# Interface changes in a minibinder against an archaeal RNA-binding protein

The target is an RNA-binding protein from Archaea.

Target sequence: MIGSSSGTSPWSEDVMRQQTIINHQIPCSRPLPMSLHHITWRATASGLADENVVADALAWLIGDDEAIEIERTTSYHGSELHMIEAKITRKGPALKALAMLGTANLQTILEELEQRLDESNTIHFRLDFNALIDGVVQLAEGDGPTVKGQTKVQVFPGQEGAAEAASTIEAAMKIADAAQE

Starting binder sequence: MKILYVYSHLENGVRIYTKDDRLMASAEGMLKTPLGRKIFKKRLKKFMEEEGYVLESDDPKAVAIVKDVLQ

Folding the sequences together gives this model.
Amino acid sequence: MIGSSSGTSPWSEDVMRQQTIINHQIPCSRPLPMSLHHITWRATASGLADENVVADALAWLIGDDEAIEIERTTSYHGSELHMIEAKITRKGPALKALAMLGTANLQTILEELEQRLDESNTIHFRLDFNALIDGVVQLAEGDGPTVKGQTKVQVFPGQEGAAEAASTIEAAMKIADAAQE
Amino acid sequence: MKILYVYSHLENGVRIYTKDDRLMASAEGMLKTPLGRKIFKKRLKKFMEEEGYVLESDDPKAVAIVKDVLQ
């Protein structure tokens, strides 16, 4: 029997020390905290796992059951195709949802950022679906069914997208690390 | 009325099936946090009501888990 991580998600209070500089010199200040425009998860239902299993997993992953939308269509071959999406567009909740990946997965995404970050400042990643329904958040490594995720980083004029993406992943890692305690 | 069958799964989870062995719900890791439990409870209740399902089980561990979650 393999146990999962702790079932509690307490927030730790991390206080960033600020220094007030009395002259007009401001060497490197950021006008806003690190944030995301949105995070989105998408998956299709398989023949053995109903759309509800997918939707439950995505609702958990995003932290909001109201964020689930299901689109039922017909595939090329005439069979039903159910696409399930979870999306959060509020910045704080989006960052918390990214933190659900956990520090190890986020570290991997950070190390592979050049391959995962597109020209629209969106980071792409995939999770193993079978692990997810057993409560294990694991980046996809094989040919099995996956859950596709993307998150759009907020990048203001004058900022570099890759640097902001890295900083945002690091912020999510701090949230994930605090929740593990 | 339609029946879903509940079985225990892993150490602290459940899986819920139709008579035809179609997996309709699976929860283990999500039941370990208050948020995950709240989401599963709300979604399971809504699913059962909208689809006309009731739960049955001859697995006492699964019954205990589901009763605790649905409180």

All structures and effects on binding are computed rather than measured, and reflect how favorable each predicted interface appears.

## The binder's third strand and neighboring helix

Step 1 applies Arg22Leu/Leu23Tyr/Gly36Leu to the starting binder, the initial reference. Arg22 forms a salt bridge with target Asp50, Leu23 pairs its backbone with target Leu48 and Asp50, and Gly36 grazes target Trp60. Predicted affinity falls sharply. No reliable pose emerges, so lost charge pairing and crowding are only possible explanations.

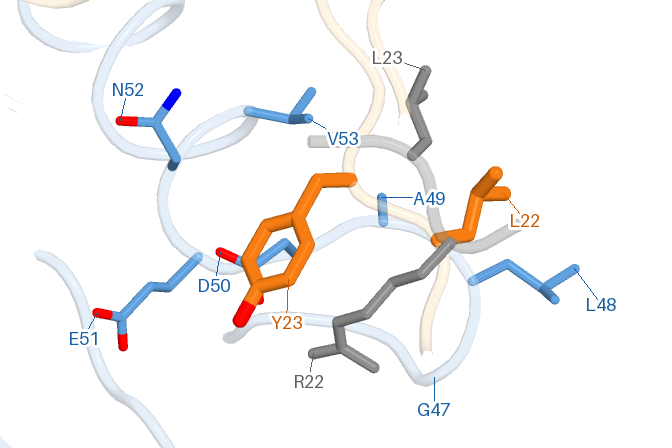
Leu23Tyr/Arg22Leu overlaid on the reference pose near target Gly47 to Val53, with old side chains gray, new ones orange and target residues blue. Throughout, dashed lines are the polar contacts of just the one model drawn; the text follows the consensus of the predictions, so the two can differ.

Step 2, Met24Thr/Gly36Gln, replaces a methionine resting against target Asp50 and the glycine beside target Trp60. The pair is predicted to be very harmful. The binder cannot be placed with confidence; one possibility is that its helix has little room at position 36.

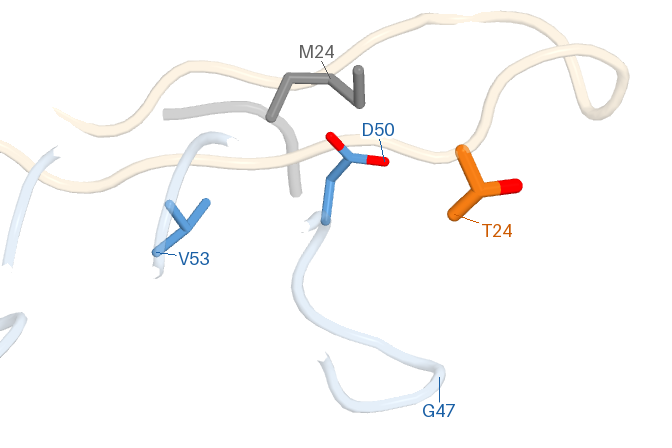
Met24Thr overlaid on the reference pose near target Gly47, Asp50 and Val53.

Step 3 introduces Arg22Met/Arg43Val/Phe47Met. The arginines pair with target Asp50 and Asp56, respectively, and Phe47 lies against target Asn52. This variant underperforms greatly in silico. The pose shifts, Met22 and Val43 only skim the target, and Met47 has no lasting contact. Removing two positive charges from opposite an acidic surface probably contributes.

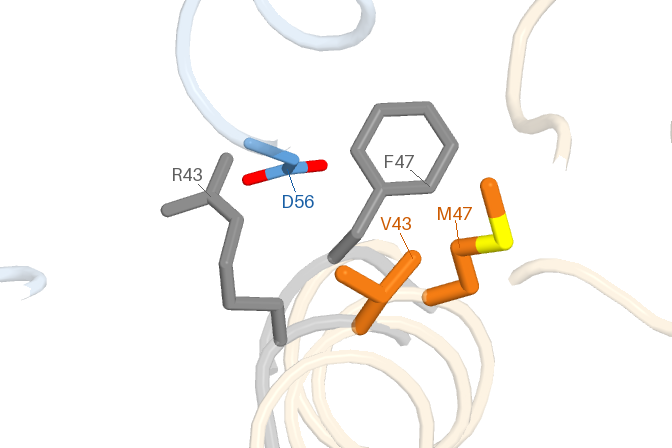
Arg43Val/Phe47Met and target Asp56, with the old binder overlaid on the new pose.

## Around target Asp134 and Trp60

In step 4, His9Tyr/Gly29Ser/Lys32Arg alters a hydrogen-bond partner of target Asp134, a loop glycine close to target Trp60 and Gly135, and a lysine with no regular partner. A large drop in affinity is predicted. Without a dependable pose, the contacts cannot explain it.

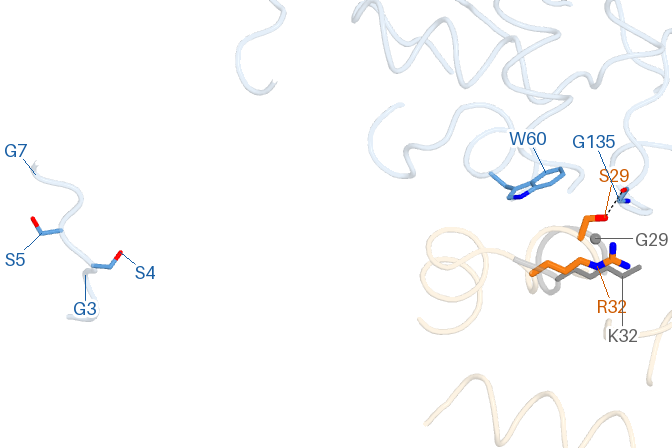
Gly29Ser/Lys32Arg with target Ser4, Ser5, Trp60 and Gly135.

Step 5 tests Arg15Met/Thr33Ile. Arg15 makes a salt bridge to target Asp134, while Thr33 brushes target Trp60. The changes are expected to reduce affinity severely. The binding mode becomes uncertain, perhaps partly because methionine cannot replace the arginine's charge.

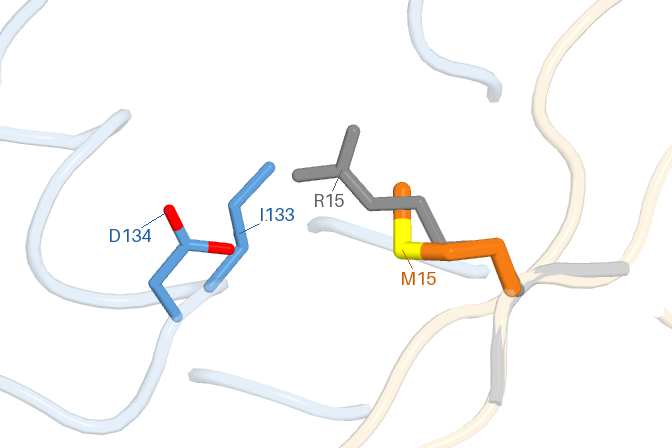
Arg15Met overlaid on the reference pose beside target Ile133 and Asp134.

Step 6, Arg15Tyr/Ile39Val, changes the same arginine and shortens an isoleucine seated on target Ala59 and Gly63. Predicted affinity falls steeply, and the modelled placement is unreliable. Either the missing charge or reduced helix packing could be responsible.

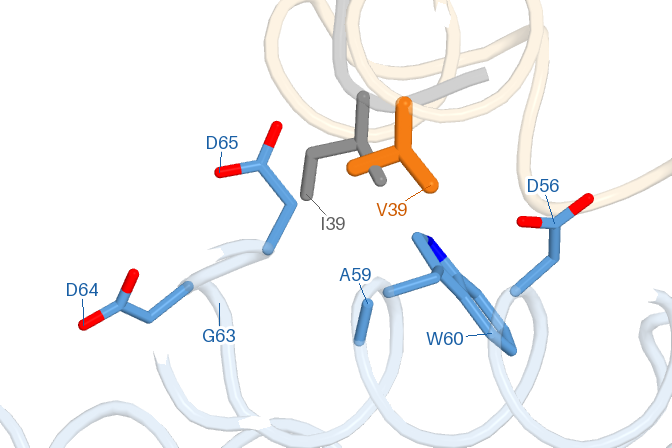
Ile39Val with target Asp56, Ala59, Trp60 and Gly63.

Step 7 makes Thr33Asp/Arg37Lys, changing the loop threonine at the edge of target Trp60 and a helix arginine without a stable target contact. Predicted affinity rises, and this design becomes the reference. Asp33 hydrogen-bonds to target Trp60, plausibly because its carboxylate suits the indole NH, while Lys37 stays unengaged. Binder Leu35 also meets target Gly63, and binder Lys38 pairs with target Asp65, so the gain may have several sources.

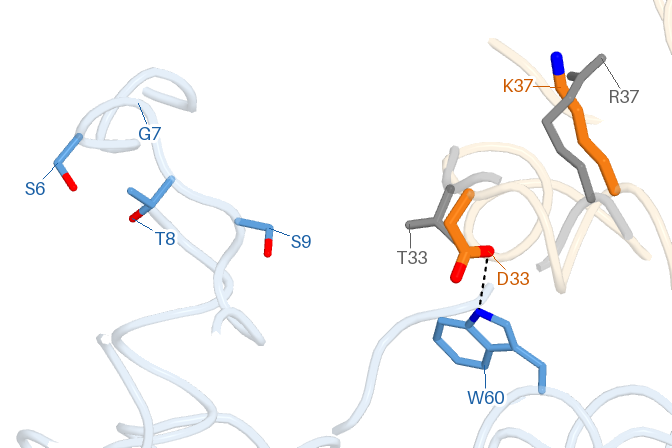
Thr33Asp/Arg37Lys with target Ser6 to Ser9 and Trp60.

In step 8, Glu28Gly/Lys42Arg replaces a glutamate just within reach of target Asp134 and a lysine paired with target Asp65. The variant outperforms the reference in silico and takes its place. Arg42 retains the salt bridge, and Gly28 remains peripheral. The contacts offer no clear explanation, although removing a negative charge near target Asp134 may ease repulsion.

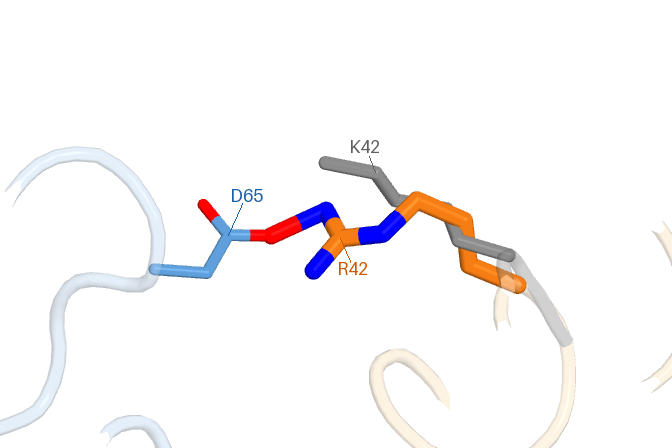
Lys42Arg beside target Asp65.

Step 9, Ser26Thr/Gly28Lys, alters that new glycine and a serine hydrogen-bonded to the backbone of target Ile133. The combination is predicted to be harmful. Thr26 still touches target Ile133 but lacks the hydrogen bond, and Lys28 leans on target Asp134 without forming a salt bridge. The lost bond may outweigh the added contact.

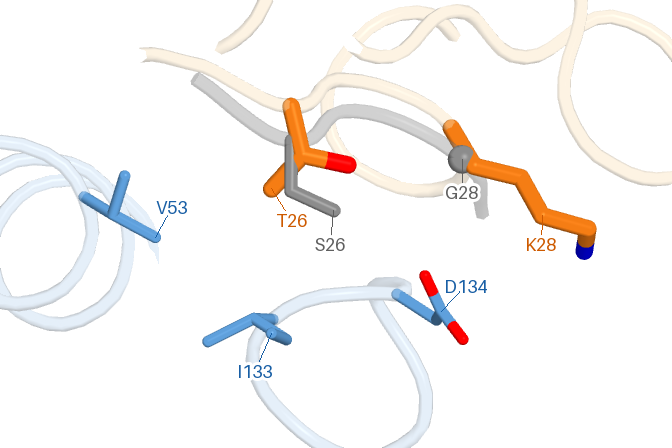
Ser26Thr/Gly28Lys with target Val53, Ile133 and Asp134.

Step 10 introduces Leu23Lys/Asp33Trp. Besides its backbone pairing, Leu23 nestles against target Ala49 and Val53; Asp33 bonds to target Trp60. Predicted affinity falls markedly. Lys23 loses the pairing and most of the packing, suggesting that this nonpolar patch suits a charge poorly. Trp33 contacts target Trp60 but makes no hydrogen bond.

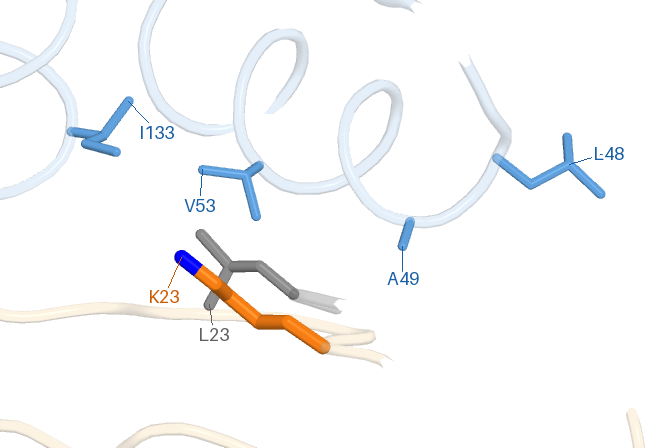
Leu23Lys with target Leu48, Ala49, Val53 and Ile133.

Step 11, Arg15Leu/Met30Ala, replaces the salt-bridge partner of target Asp134 and a methionine lying on target Trp60. The variant underperforms by a wide margin in silico. Ala30 still reaches the tryptophan, whereas Leu15 only grazes target Ile133. The missing salt bridge is a likely cause, consistent with steps 5 and 6.

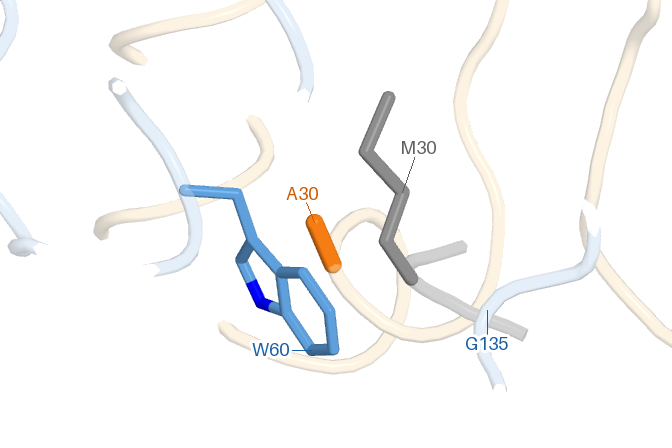
Met30Ala with target Trp60 and Gly135.

## The target's acidic face, Asp50 to Asp65

Step 12 tests Met30Thr/Arg43His. Met30 contacts target Trp60, while Arg43 hydrogen-bonds to target Asn52 and pairs with target Asp56. A large reduction in affinity is expected. Thr30 stays against the tryptophan, and His43 touches both of the arginine's partners but forms no salt bridge. A shorter, mostly neutral side chain may serve this acidic area less well.

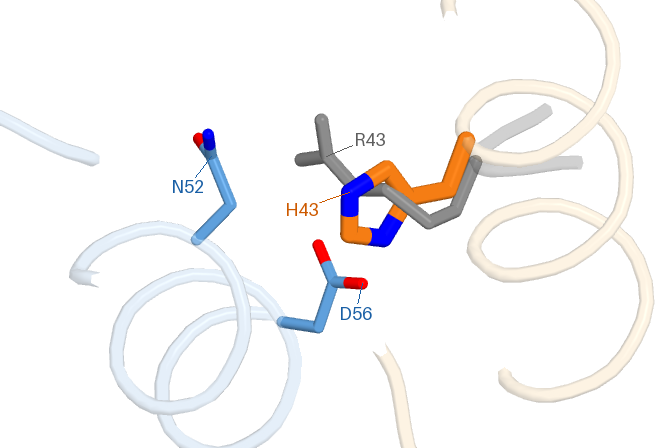
Arg43His with target Asn52 and Asp56.

In step 13, Arg22Glu/Met24Val changes two strand residues that contact target Asp50. This is predicted to be very harmful. Val24 meets target Ala49 and Asn52, but Glu22 hardly engages, and binder Leu23 loses its backbone pairing. Placing an acid near target Asp50 probably pushes the strand away.

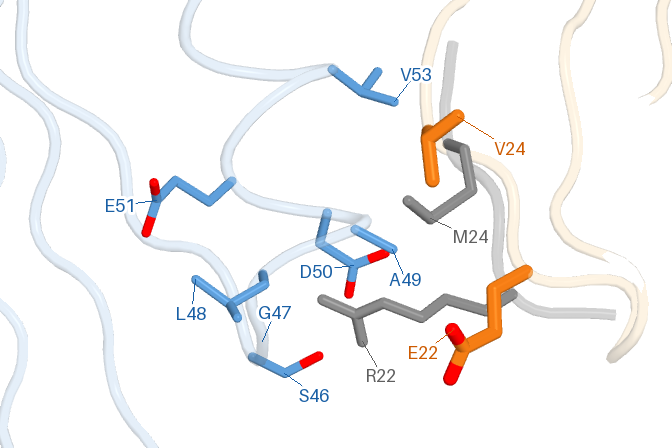
Arg22Glu/Met24Val with target Ser46 to Glu51 and Val53.

Step 14, His9Asn/Arg42Leu/Arg43Met, replaces the histidine bonded to target Asp134 and the arginines paired with target Asp65 and Asp56. Predicted affinity falls. Asn9 and Leu42 keep only faint contacts, and Met43 rests on target Asp56. A new hydrogen bond from binder Ser26 to target Asp134 may partly offset the lost polar interactions.

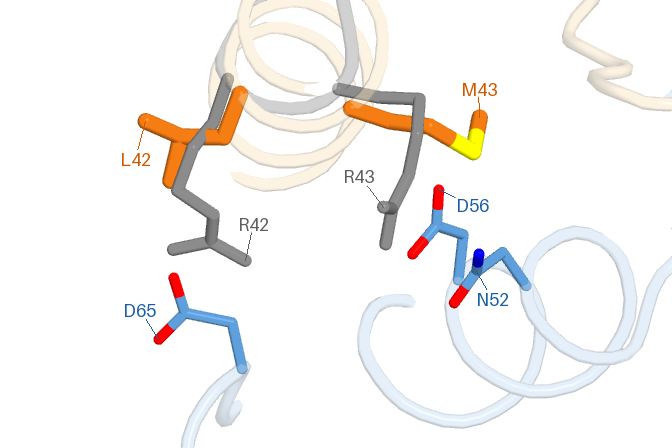
Arg42Leu/Arg43Met with target Asn52, Asp56 and Asp65.

Step 15 applies Asp33Ser/Arg43Tyr to the binder's partners for target Trp60 and for target Asn52 and Asp56. The changes are expected to reduce affinity greatly. No trustworthy pose results; possibly neutral hydroxyl groups substitute poorly for the charged groups they replace.

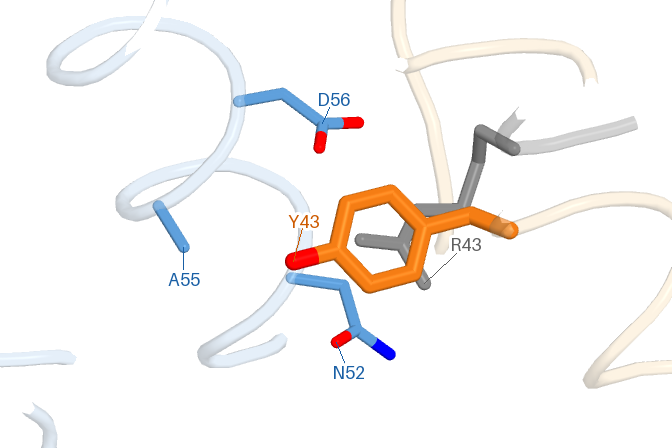
Arg43Tyr with target Asn52, Ala55 and Asp56.

## The binder's helix start and strands

Step 16, Ser26Met/Gly36Val, enlarges the serine bonded to target Ile133 and the glycine next to target Trp60. The design underperforms substantially in silico. Both new side chains contact those same partners, but the serine's hydrogen bond disappears, as does the backbone bond between binder Gly29 and target Asp134. Binder Ile39 also leaves target Trp60, suggesting that the extra bulk displaces neighbors.

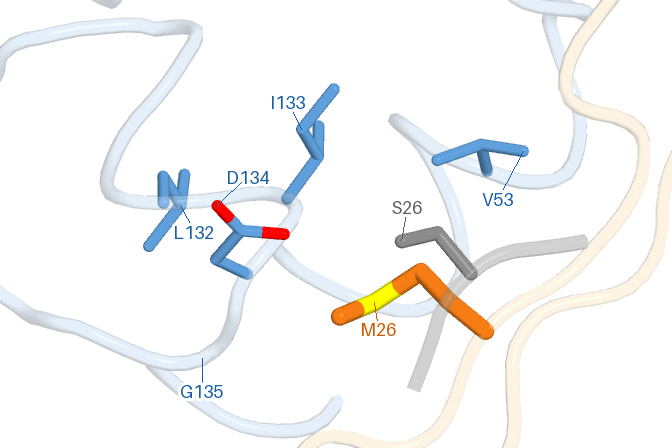
Ser26Met with target Val53 and Leu132 to Gly135.

Step 17 introduces His9Phe/Arg15Pro/Leu35Phe. His9 and Arg15 both engage target Asp134, and Leu35 sits on target Gly63. Predicted affinity falls. Phe35 spreads across target Trp60, Gly63, Asp64 and Asp65, but Phe9 and Pro15 hold no persistent contact. Losing their polar bonds, and placing proline in a strand, probably costs more than the ring can return.

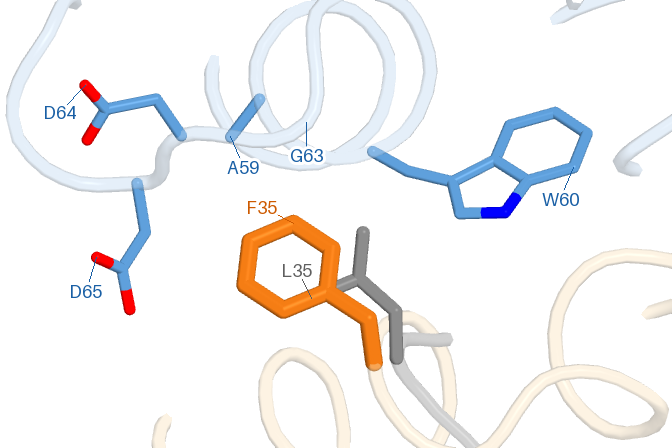
Leu35Phe with target Ala59, Trp60 and Gly63 to Asp65.

Step 18 tests Asp21Glu/Leu35Phe/Phe47Leu. Asp21 lightly touches target Leu48, Leu35 rests on target Gly63, and Phe47 has no consistent target partner in the reference. The set is predicted to be helpful and is carried forward. Phe35 again covers target Trp60 and Gly63 to Asp65, while Glu21 and Leu47 add no contacts. Binder Ser26 and Met30 gain contacts with target Asp134, although binder Arg43 loses its salt bridge to target Asp56. Broader aromatic packing with binder His9 and Arg15 intact is a plausible reason, but no variant isolates it.

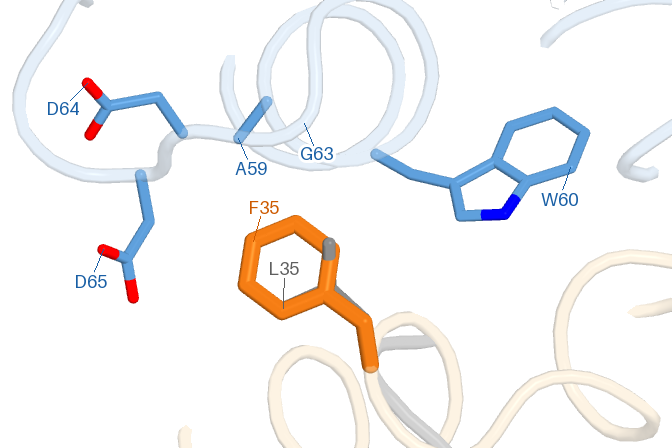
Leu35Phe with target Trp60 and Gly63 to Asp65, the old binder overlaid on the new pose.

## The whole interface

The best design comes from step 18 and far outperforms the start in silico. It carries Asp21Glu/Glu28Gly/Thr33Asp/Leu35Phe/Arg37Lys/Lys42Arg/Phe47Leu.

Final binder sequence: MKILYVYSHLENGVRIYTKDERLMASAGGMLKDPFGKKIFKRRLKKLMEEEGYVLESDDPKAVAIVKDVLQ

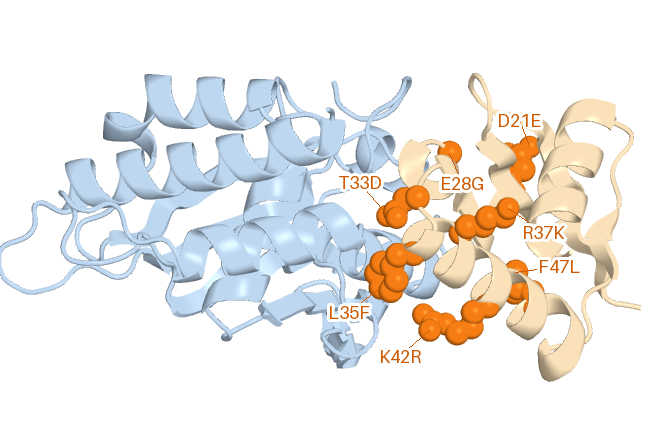
The final complex, with the target pale blue, the binder pale orange and side chains that differ from the start as orange spheres.

Because every step combines changes, preferences at single positions are inferences. The predictions favor a binder that meets the target's acids with complementary side chains: His9 and Arg15 at target Asp134, Arg22 at target Asp50 and Glu51, Arg42 at target Asp65, and Arg43 at target Asp56 or, in the final pose, Asp50. They also favor a nonpolar binder Leu23 against target Ala49 and Val53, with its backbone pairing preserved.

Around target Trp60, the favored binder offers a hydrogen-bond acceptor in Asp33 and hydrophobic surface from Met30, Phe35 and Ile39, while keeping Ser26, Gly29 and Gly36 small. The predictions argue against enlarging those small residues, putting a charge at binder position 23, or neutralizing or reversing the charge of the interface arginines.